User: The target is a low-complexity protein from Cyanophyceae, and the chain shown may be only one of its domains. The binder is a nanobody, numbered sequentially along its chain.
Target sequence: MLELYRQGQRNFSNIDLSNAQLRSVVLIGIDLRGSTLNKADLSSANLIESNLTGANLIETNLRGALLRGANFSDADLSWANLTWSNSSNSKFIRANLSVTNFSGANLIEADFTGSIMKGSNLRGTNLRGAIFKNLRTCADTEFSGVRNLDDRTRLYLCTIASGTHPFTKNDSRQTLGCPI
Starting nanobody sequence: QVQLVESGGGLVQAGGSLRLSCAVSGRTSSVRIVGWFRQAPGKEREFVAGIALFNDFSYVADSAKGRFTISRDNAKNSVYLQMDSLKPEDTALYYCAAIRNLRDLKPWEEEKYDYWGQGTQVTVSS

Predicted structure:
């Protein structure tokens, strides 16, 4: 894959990259739609403007990855590591984000419309302009230290937030500052 | 099947350090969480620390917070418990355990763990 990418190929839809070692690789604008990347190491990879729609990203390591404008719509990111990623302007529309770790990520203008966020960690993220419409759930999600979350969005999240994060043990509503 | 083998226990003086290892073998691709438990003589087994293997979520019980650190090396299929500033009260048989089924995610509850090691003894002398 990498050699063909360097030669200018961009379409790698529906390929199997499970367990692939892709740390710090440059894959700007790559098309990985429907591909299997479960347990792949993409830490510090450059995936700016990549298309990962419908991909299997279960337990994928994206720590510190450059994901600006990446499209994860309909992807399964359950148990994935997106800590300290730059995920600004990324799309997580209808994505499965169960137990996904976003701690410290840049999520400016990220779109979570219709996603599943059960047991996710958003600790210390920048949520300026982030979209949280029609979430299927955000039960058990950690929100301590989120920055730039607008009041309207906080109010909406408080209407659906419930439970306790399985690892931080913090009450989800309390981490949002929700009313009693 | 998943098998868990603990090592690194032993006798240490108070204030000392030990590093426990949990080697995970068998069908390791389905293991999501590895936890450490301990049982002192005459006491119930208690949770010490747990780690999710692929997304770096971890939790250390309050009794060990600030003194114990849990970590992993997925290339070696191993989980480590670094125990610093050991006290006589830390004397126990230490078990590692693994969760495959995440239906009800409460990693501090021993009933959630599908597989258990045989244990390694830690003895802290005054």
Where do the two meet?

Reply: The site is a set of target loops: Lys39, Glu59, Trp79 to Asn81, Val99 to Asn101, Gly119, Asn121 and Thr164 to Lys169. All structures and outcomes discussed here come from computation, not from experiment. In the starting model, the nanobody's CDR1 lies near Lys39, Glu59 and Trp79. CDR2 spans much of the site, with Asn55 hydrogen-bonding around Val99 and Asn101, and CDR3 rests on Trp79, Pro166, Phe167 and Lys169.

User: Take the variant with two swaps, Arg32 to Lys in CDR1 and Phe54 to Ala in CDR2. How would you categorise it: affinity-enhancing, affinity-reducing or affinity-neutral?

Reply: Affinity-enhancing, by prediction, so it becomes the running best. Arg32 forms a salt bridge with the target's Glu59 but sits close to Lys39, which has the same charge. Lys32 keeps the salt bridge, and the close approach to Lys39 is no longer seen. Phe54 packs against Lys39 and Glu59, while Ala54 touches only Glu59. Losing an aromatic ring beside charged residues may cost little, but the two swaps aren't separated.

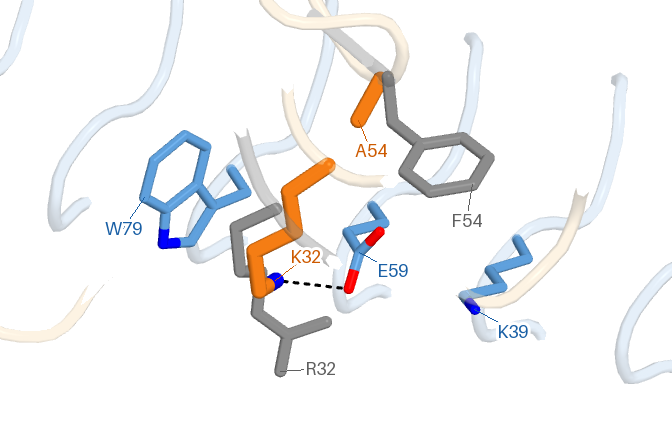
Arg32 to Lys and Phe54 to Ala, with the old side chains in gray, the new ones in orange and the target's Lys39, Glu59 and Trp79 in blue. The close-ups each come from a single predicted structure, whose polar contacts are dashed; some don't hold up in repeat predictions, and the text doesn't count them.

User: Next, Ile33 to Asn in CDR1 together with Asn55 to Glu in CDR2. Is this pair deleterious to binding of the target?

Reply: Yes, strongly so in the predictions, and the running best stands. Ile33 packs on the target's Phe167. Asn55 packs on Trp79, Asn81 and Asn101, its side chain hydrogen-bonds to the backbone of Val99, and its own backbone bonds to Asn101. With both swaps, the model no longer places the binder with confidence, so there are no new contacts to read. Glu55 brings a negative charge to a spot served by a neutral side chain, which may be part of the problem, though either swap could be responsible.

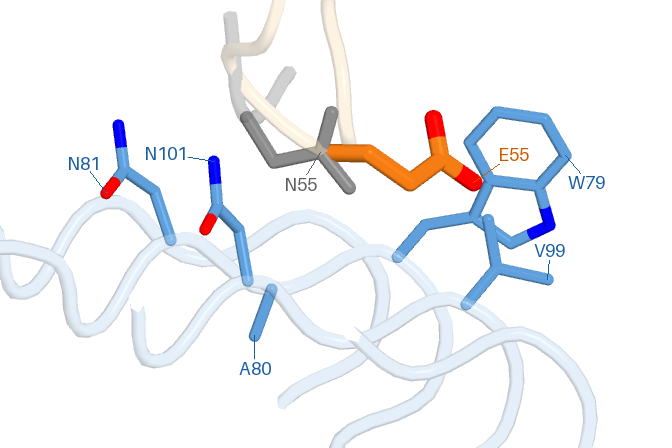
Asn55 to Glu, laid onto the earlier design's pose, with the target's Trp79, Ala80, Asn81, Val99 and Asn101.

User: In CDR3, Leu105 to Phe. Is binding enhanced by that variant?

Reply: No, it is predicted to be diminished, and the swap is not kept. Leu105 packs on the target's Trp79 and Pro166, whereas Phe105 keeps only Trp79. Tyr59 gains a hydrogen bond to Lys169, but Lys32 now sits near the like-charged Lys39. The larger, flat ring probably fits this spot less well than leucine.

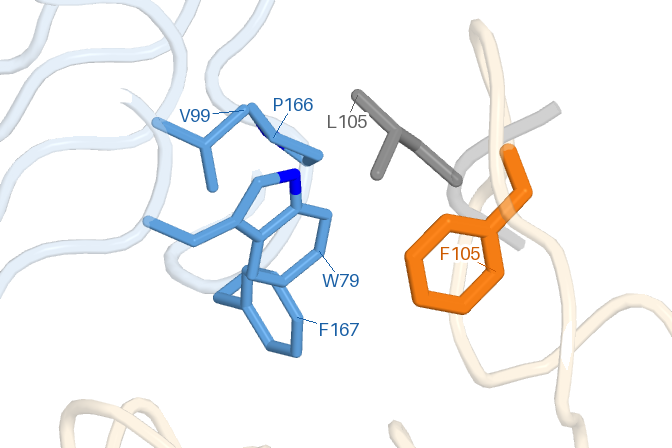
Leu105 to Phe, with the target's Trp79, Val99, Pro166 and Phe167.

User: Now Phe57 to Met in CDR2, with Leu102 to Glu in CDR3. Does this variant hold on to the target more tightly?

Reply: Seemingly yes, according to the model, and it becomes the running best. Phe57 packs on the target's Val99, Thr100, Asn101, Asn121, His165 and Phe167, and Met57 keeps all of these except His165. At position 102, leucine and glutamate alike make only marginal contact with Trp79. Methionine's flexible, nonpolar chain may preserve most of the packing, but the gain belongs to the pair.

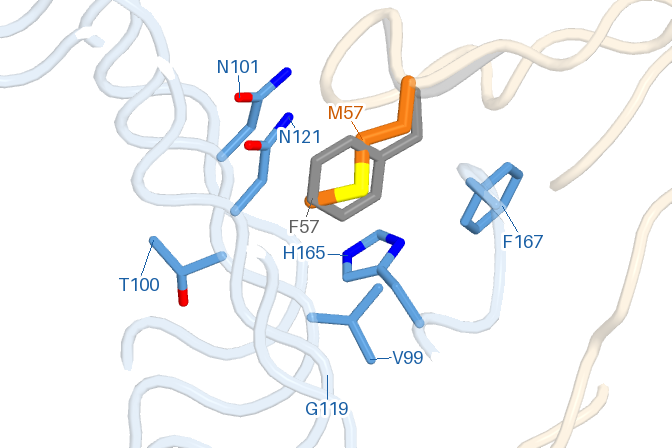
Phe57 to Met, with the target's Val99, Thr100, Asn101, Gly119, Asn121, His165 and Phe167.

User: Ser30 to Gly, in CDR1. Affinity-enhancing, affinity-reducing or affinity-neutral?

Reply: Affinity-neutral, as predicted, so the running best is unchanged. Ser30 lies at the fringe of the interface, with only slight contact to the target's Lys39, and Gly30 is no different. There is little side-chain contact here to lose.

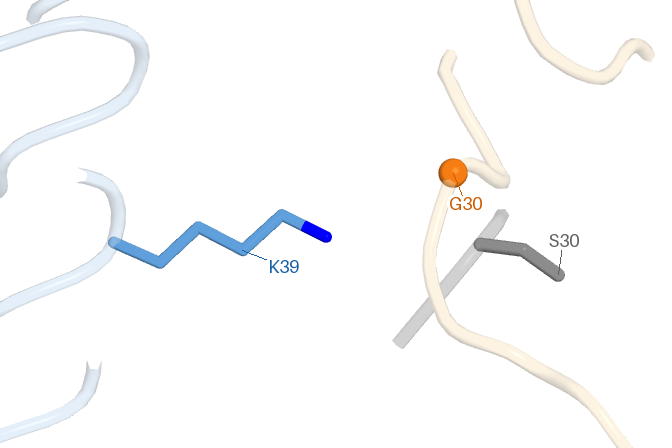
Ser30 to Gly, with the target's Lys39.

User: Consider Met57 to Gln in CDR2 alongside Trp108 to Tyr in CDR3. Is that deleterious?

Reply: No, it is predicted to be neutral, and the pair isn't carried forward. Met57 relies on packing. Gln57 packs only on the target's Asn101 and Phe167, but hydrogen-bonds to Asn121, His165 and the backbone of Val99. Trp108 packs on Pro166 and Lys169, and Tyr108 keeps just Lys169. New polar contacts may be offsetting lost packing.

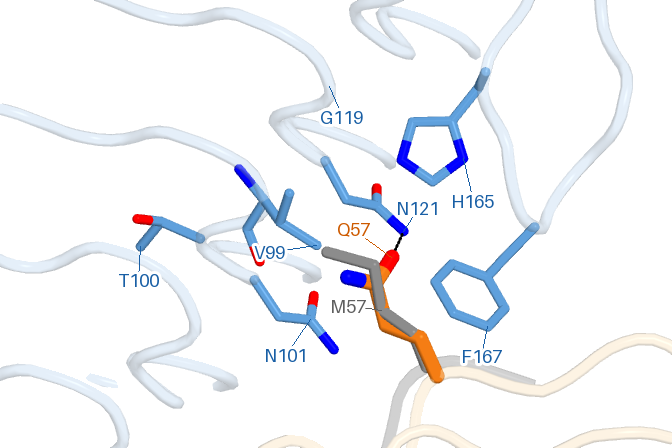
Met57 to Gln, with the target's Val99, Thr100, Asn101, Gly119, Asn121, His165 and Phe167.

User: Back in CDR1, Lys32 to Asn. Is binding enhanced?

Reply: No, the prediction is for diminished binding, and Lys32 stays. In the current model Lys32 packs on the target's Trp79, while Asn32 has no steady contact. Asn55 and Asp56 each gain a hydrogen bond to Asn81, evidently without making up the difference. Asparagine is shorter and uncharged, so it probably gives up both reach and attraction to nearby Glu59.

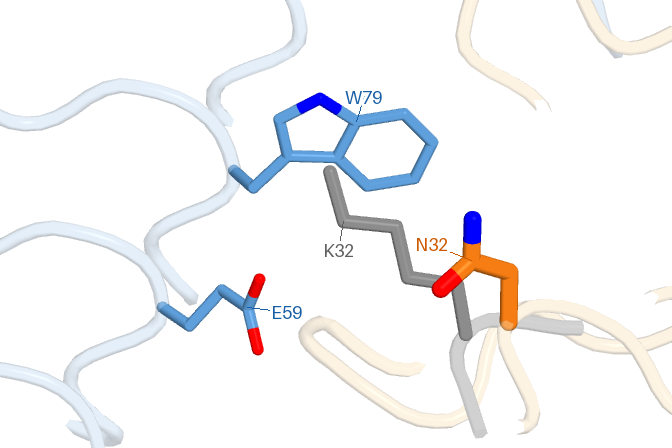
Lys32 to Asn, with the target's Glu59 and Trp79.

User: Then Tyr59 to Lys, in CDR2. Does that variant grip the target more tightly?

Reply: Seemingly not; its predicted grip loosens, and the running best stands. Tyr59 packs on the target's Phe167 and Lys169, and Lys59 is modelled touching the same two residues. The contact list alone doesn't explain the loss, but a positive charge beside Lys169 is likely to be unfavorable.

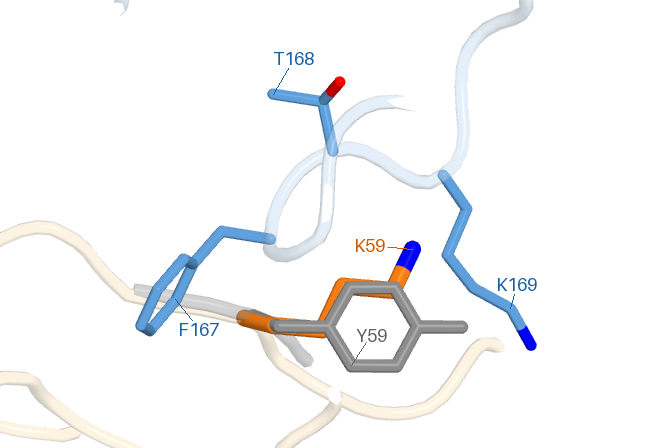
Tyr59 to Lys, with the target's Phe167, Thr168 and Lys169.

User: Asn55 to Gln in CDR2, plus Trp108 to Tyr in CDR3. How would you categorise that?

Reply: Affinity-reducing, and by a large margin in the predictions, so neither swap is kept. Asn55 has its dense set of contacts with the target's Trp79, Asn81, Val99 and Asn101, and Trp108 packs on Pro166 and Lys169. With both changed, no reliable pose emerges. Trp108 to Tyr was tolerated alongside Gln57, so suspicion falls on Gln55, whose extra length may not fit. That remains an inference, since the swap wasn't tried alone.

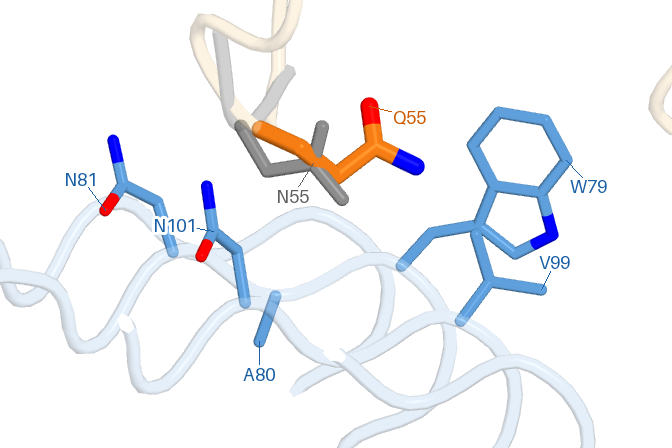
Asn55 to Gln, with the target's Trp79, Ala80, Asn81, Val99 and Asn101.

User: What of Ser58 to Val in CDR2 with Lys106 to Arg in CDR3? Is it deleterious?

Reply: No, it is neutral as modelled, and the running best is unchanged. Residue 58 only grazes the target's Phe167, whether serine or valine. Lys106 has no steady contact, and Arg106 reaches Pro166 only marginally. Asp56 gains a hydrogen bond to Asn81, with no clear benefit. Both positions appear peripheral.

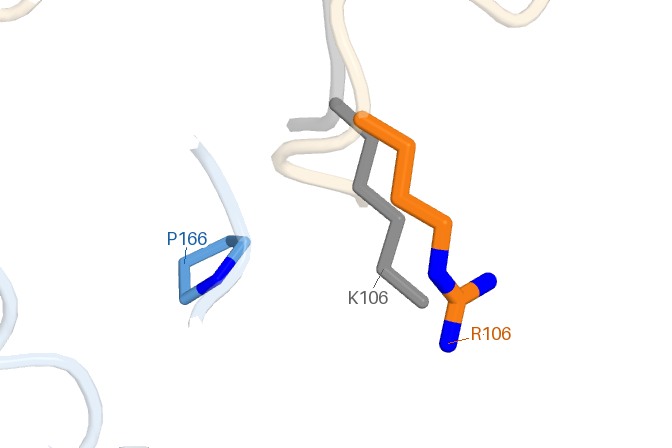
Lys106 to Arg, with the target's Pro166.

User: Ala54 to Gln in CDR2, together with Lys106 to Ile in CDR3. Is binding enhanced?

Reply: No, it is predicted to be greatly diminished, and the pair is dropped. Ala54 packs on the target's Glu59, and Lys106 touches nothing steadily. The variant yields no trustworthy pose, so the contacts can't say why, or which swap matters more.

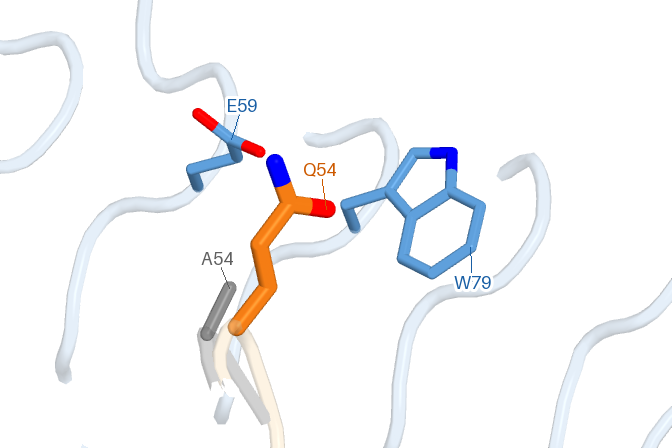
Ala54 to Gln, laid onto the earlier design's pose, with the target's Glu59 and Trp79.

User: Tyr59 to Phe, then. Does it hold the target more tightly?

Reply: Seemingly not; its predicted grip stays similar, and Tyr59 remains. Phe59 packs on the target's Phe167 and Lys169 just as tyrosine does, and Ile33 also gains packing on Trp79. The only thing removed is tyrosine's hydroxyl, which therefore seems dispensable.

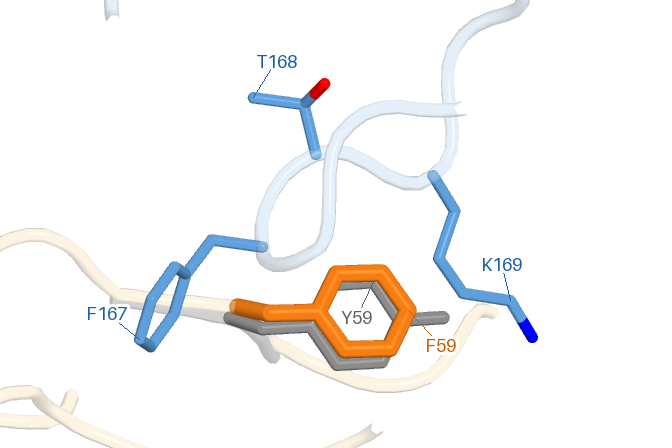
Tyr59 to Phe, with the target's Phe167, Thr168 and Lys169.

User: Asn55 to Gly, on its own. Enhancing, reducing or neutral?

Reply: Affinity-reducing, and heavily so by prediction; Asn55 stays. Gly55 keeps the backbone hydrogen bond to the target's Asn101 but loses the side chain's bond to the backbone of Val99 and its packing on Trp79, Asn81 and Asn101. Asp56 picks up a salt bridge with Arg63, which doesn't compensate. As a single swap, this suggests that the asparagine side chain itself matters.

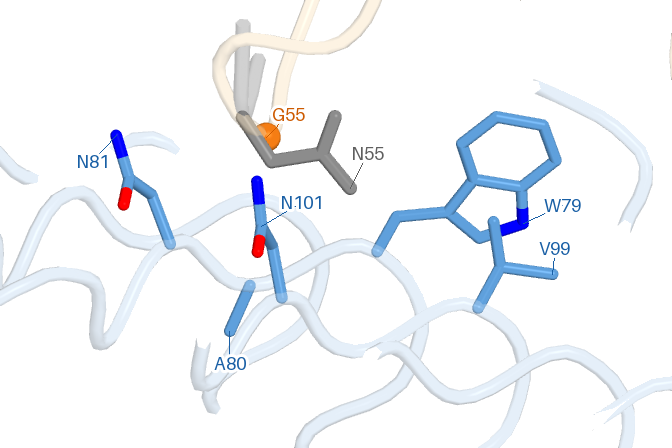
Asn55 to Gly, with the target's Trp79, Ala80, Asn81, Val99 and Asn101.

User: Tyr59 to Ile. Is it deleterious to binding?

Reply: No, it is predicted to be advantageous, and it becomes the running best. Ile59 packs on the target's Phe167 and Lys169, as tyrosine does. Around it, Ile33 and Glu102 gain packing on Trp79, and Leu105 gains Phe167. A compact, fully nonpolar side chain may suit this spot better than an aromatic ring.

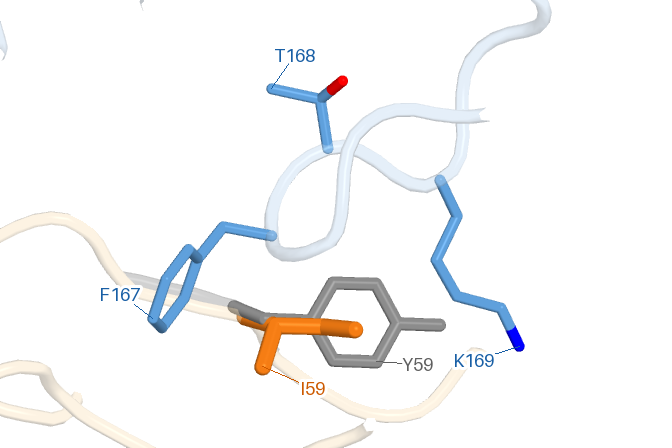
Tyr59 to Ile, with the target's Phe167, Thr168 and Lys169.

User: With Ile59 in place, try Leu105 to Phe again. Is binding enhanced now?

Reply: No, it is again predicted to be diminished, and Leu105 is retained. Here leucine packs on the target's Trp79, Val99, Pro166 and Phe167, and Phe105 keeps only Trp79 and Pro166. Trp108 also loses its packing on Pro166. As before, the bulkier ring seems a poorer fit.

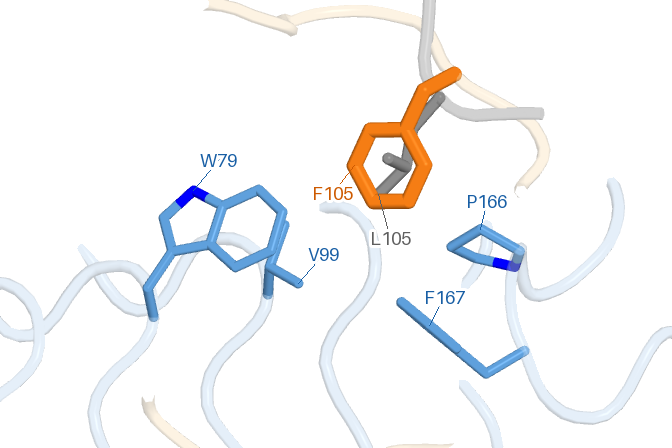
Leu105 to Phe in the Ile59 background, with the target's Trp79, Val99, Pro166 and Phe167.

User: Pro107 to Val, in CDR3. Does that variant hold on more tightly?

Reply: Seemingly yes, in the model, and it becomes the running best. Pro107 packs on the target's Pro166 and Phe167. Val107 keeps Phe167 and forms a backbone-to-backbone hydrogen bond with Pro166. Ile59 gains Thr168 and Trp108 gains Phe167, although Leu105 gives up Val99 and Phe167. Replacing proline probably helps by restoring hydrogen-bonding capacity to the binder's backbone.

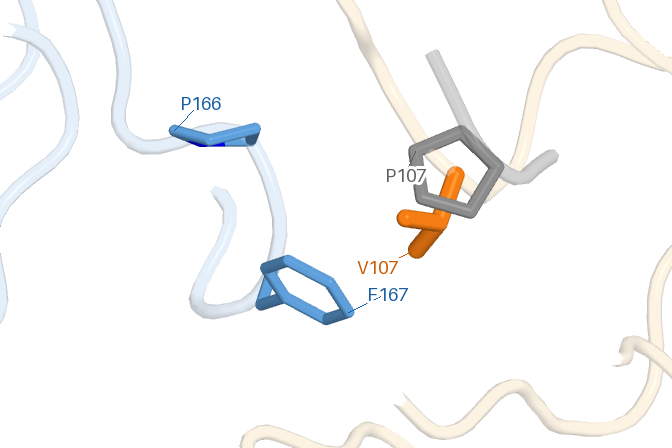
Pro107 to Val, with the target's Pro166 and Phe167.

User: Asn55 to Trp in CDR2, with Asp104 to Glu in CDR3. How would you categorise it?

Reply: Affinity-reducing, again by a large predicted margin, so the running best stands. Asn55 now hydrogen-bonds to the backbones of the target's Trp79 and Val99, besides its packing and its own backbone bond to Asn101. Trp55 keeps the bond to Trp79 and packs on Asn81, Val99, Asn101 and Phe167, but loses the other hydrogen bonds. Met57 also loses Val99 and Asn101. Residue 104 has no steady contact either way, so the bulk of Trp55 is the likelier cause, though the pair wasn't split.

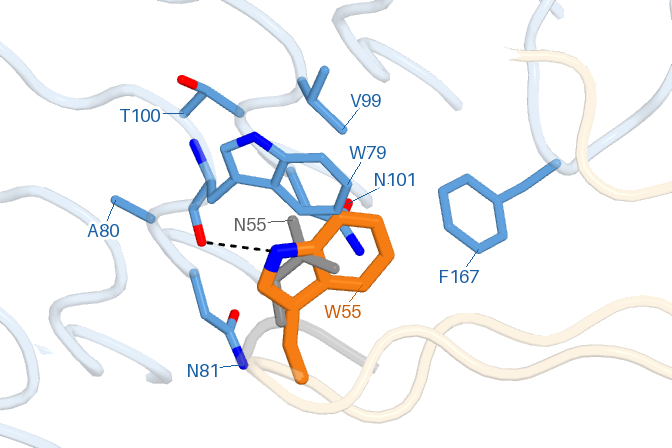
Asn55 to Trp, with the target's Trp79, Ala80, Asn81, Val99, Thr100, Asn101 and Phe167.

User: Which design comes out on top?

Reply: The one with Val107, which also carries Lys32, Ala54, Met57, Ile59 and Glu102. It is predicted to bind far better than the start, with a confidently modelled interface.
Final nanobody sequence: QVQLVESGGGLVQAGGSLRLSCAVSGRTSSVKIVGWFRQAPGKEREFVAGIALANDMSIVADSAKGRFTISRDNAKNSVYLQMDSLKPEDTALYYCAAIRNERDLKVWEEEKYDYWGQGTQVTVSS

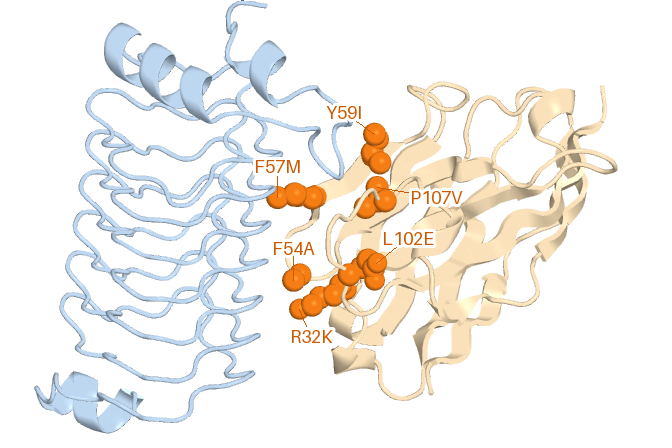
The whole final complex, with the target in pale blue, the binder in pale orange and the side chains that differ from the start as orange spheres.

User: So what does this target want from a binder?

Reply: The predictions favor asparagine at 55 above all, facing the target's Trp79, Asn81, Val99 and Asn101. Glycine alone costs a great deal there, and glutamate, glutamine and tryptophan all fail badly, though each came with a second swap. Position 59, against Phe167 and Lys169, wants a nonpolar side chain: isoleucine does best, tyrosine and phenylalanine are similar to each other, and lysine is worse.

In CDR3, leucine at 105 beats phenylalanine in both backgrounds, and valine at 107 beats proline, adding a backbone bond to Pro166. Near Glu59, position 32 wants a positive charge, with lysine better than asparagine.

Other lessons are less certain. Alanine at 54 and methionine at 57 arrived in favorable pairs, so their own shares are unknown. Glutamine at 54 is best avoided, with the caution that it was tested only beside Ile106. The swaps tried at 30, 58 and 106 mostly change little, so those positions offer less leverage than the core around Asn55, Ile59, Leu105 and Val107.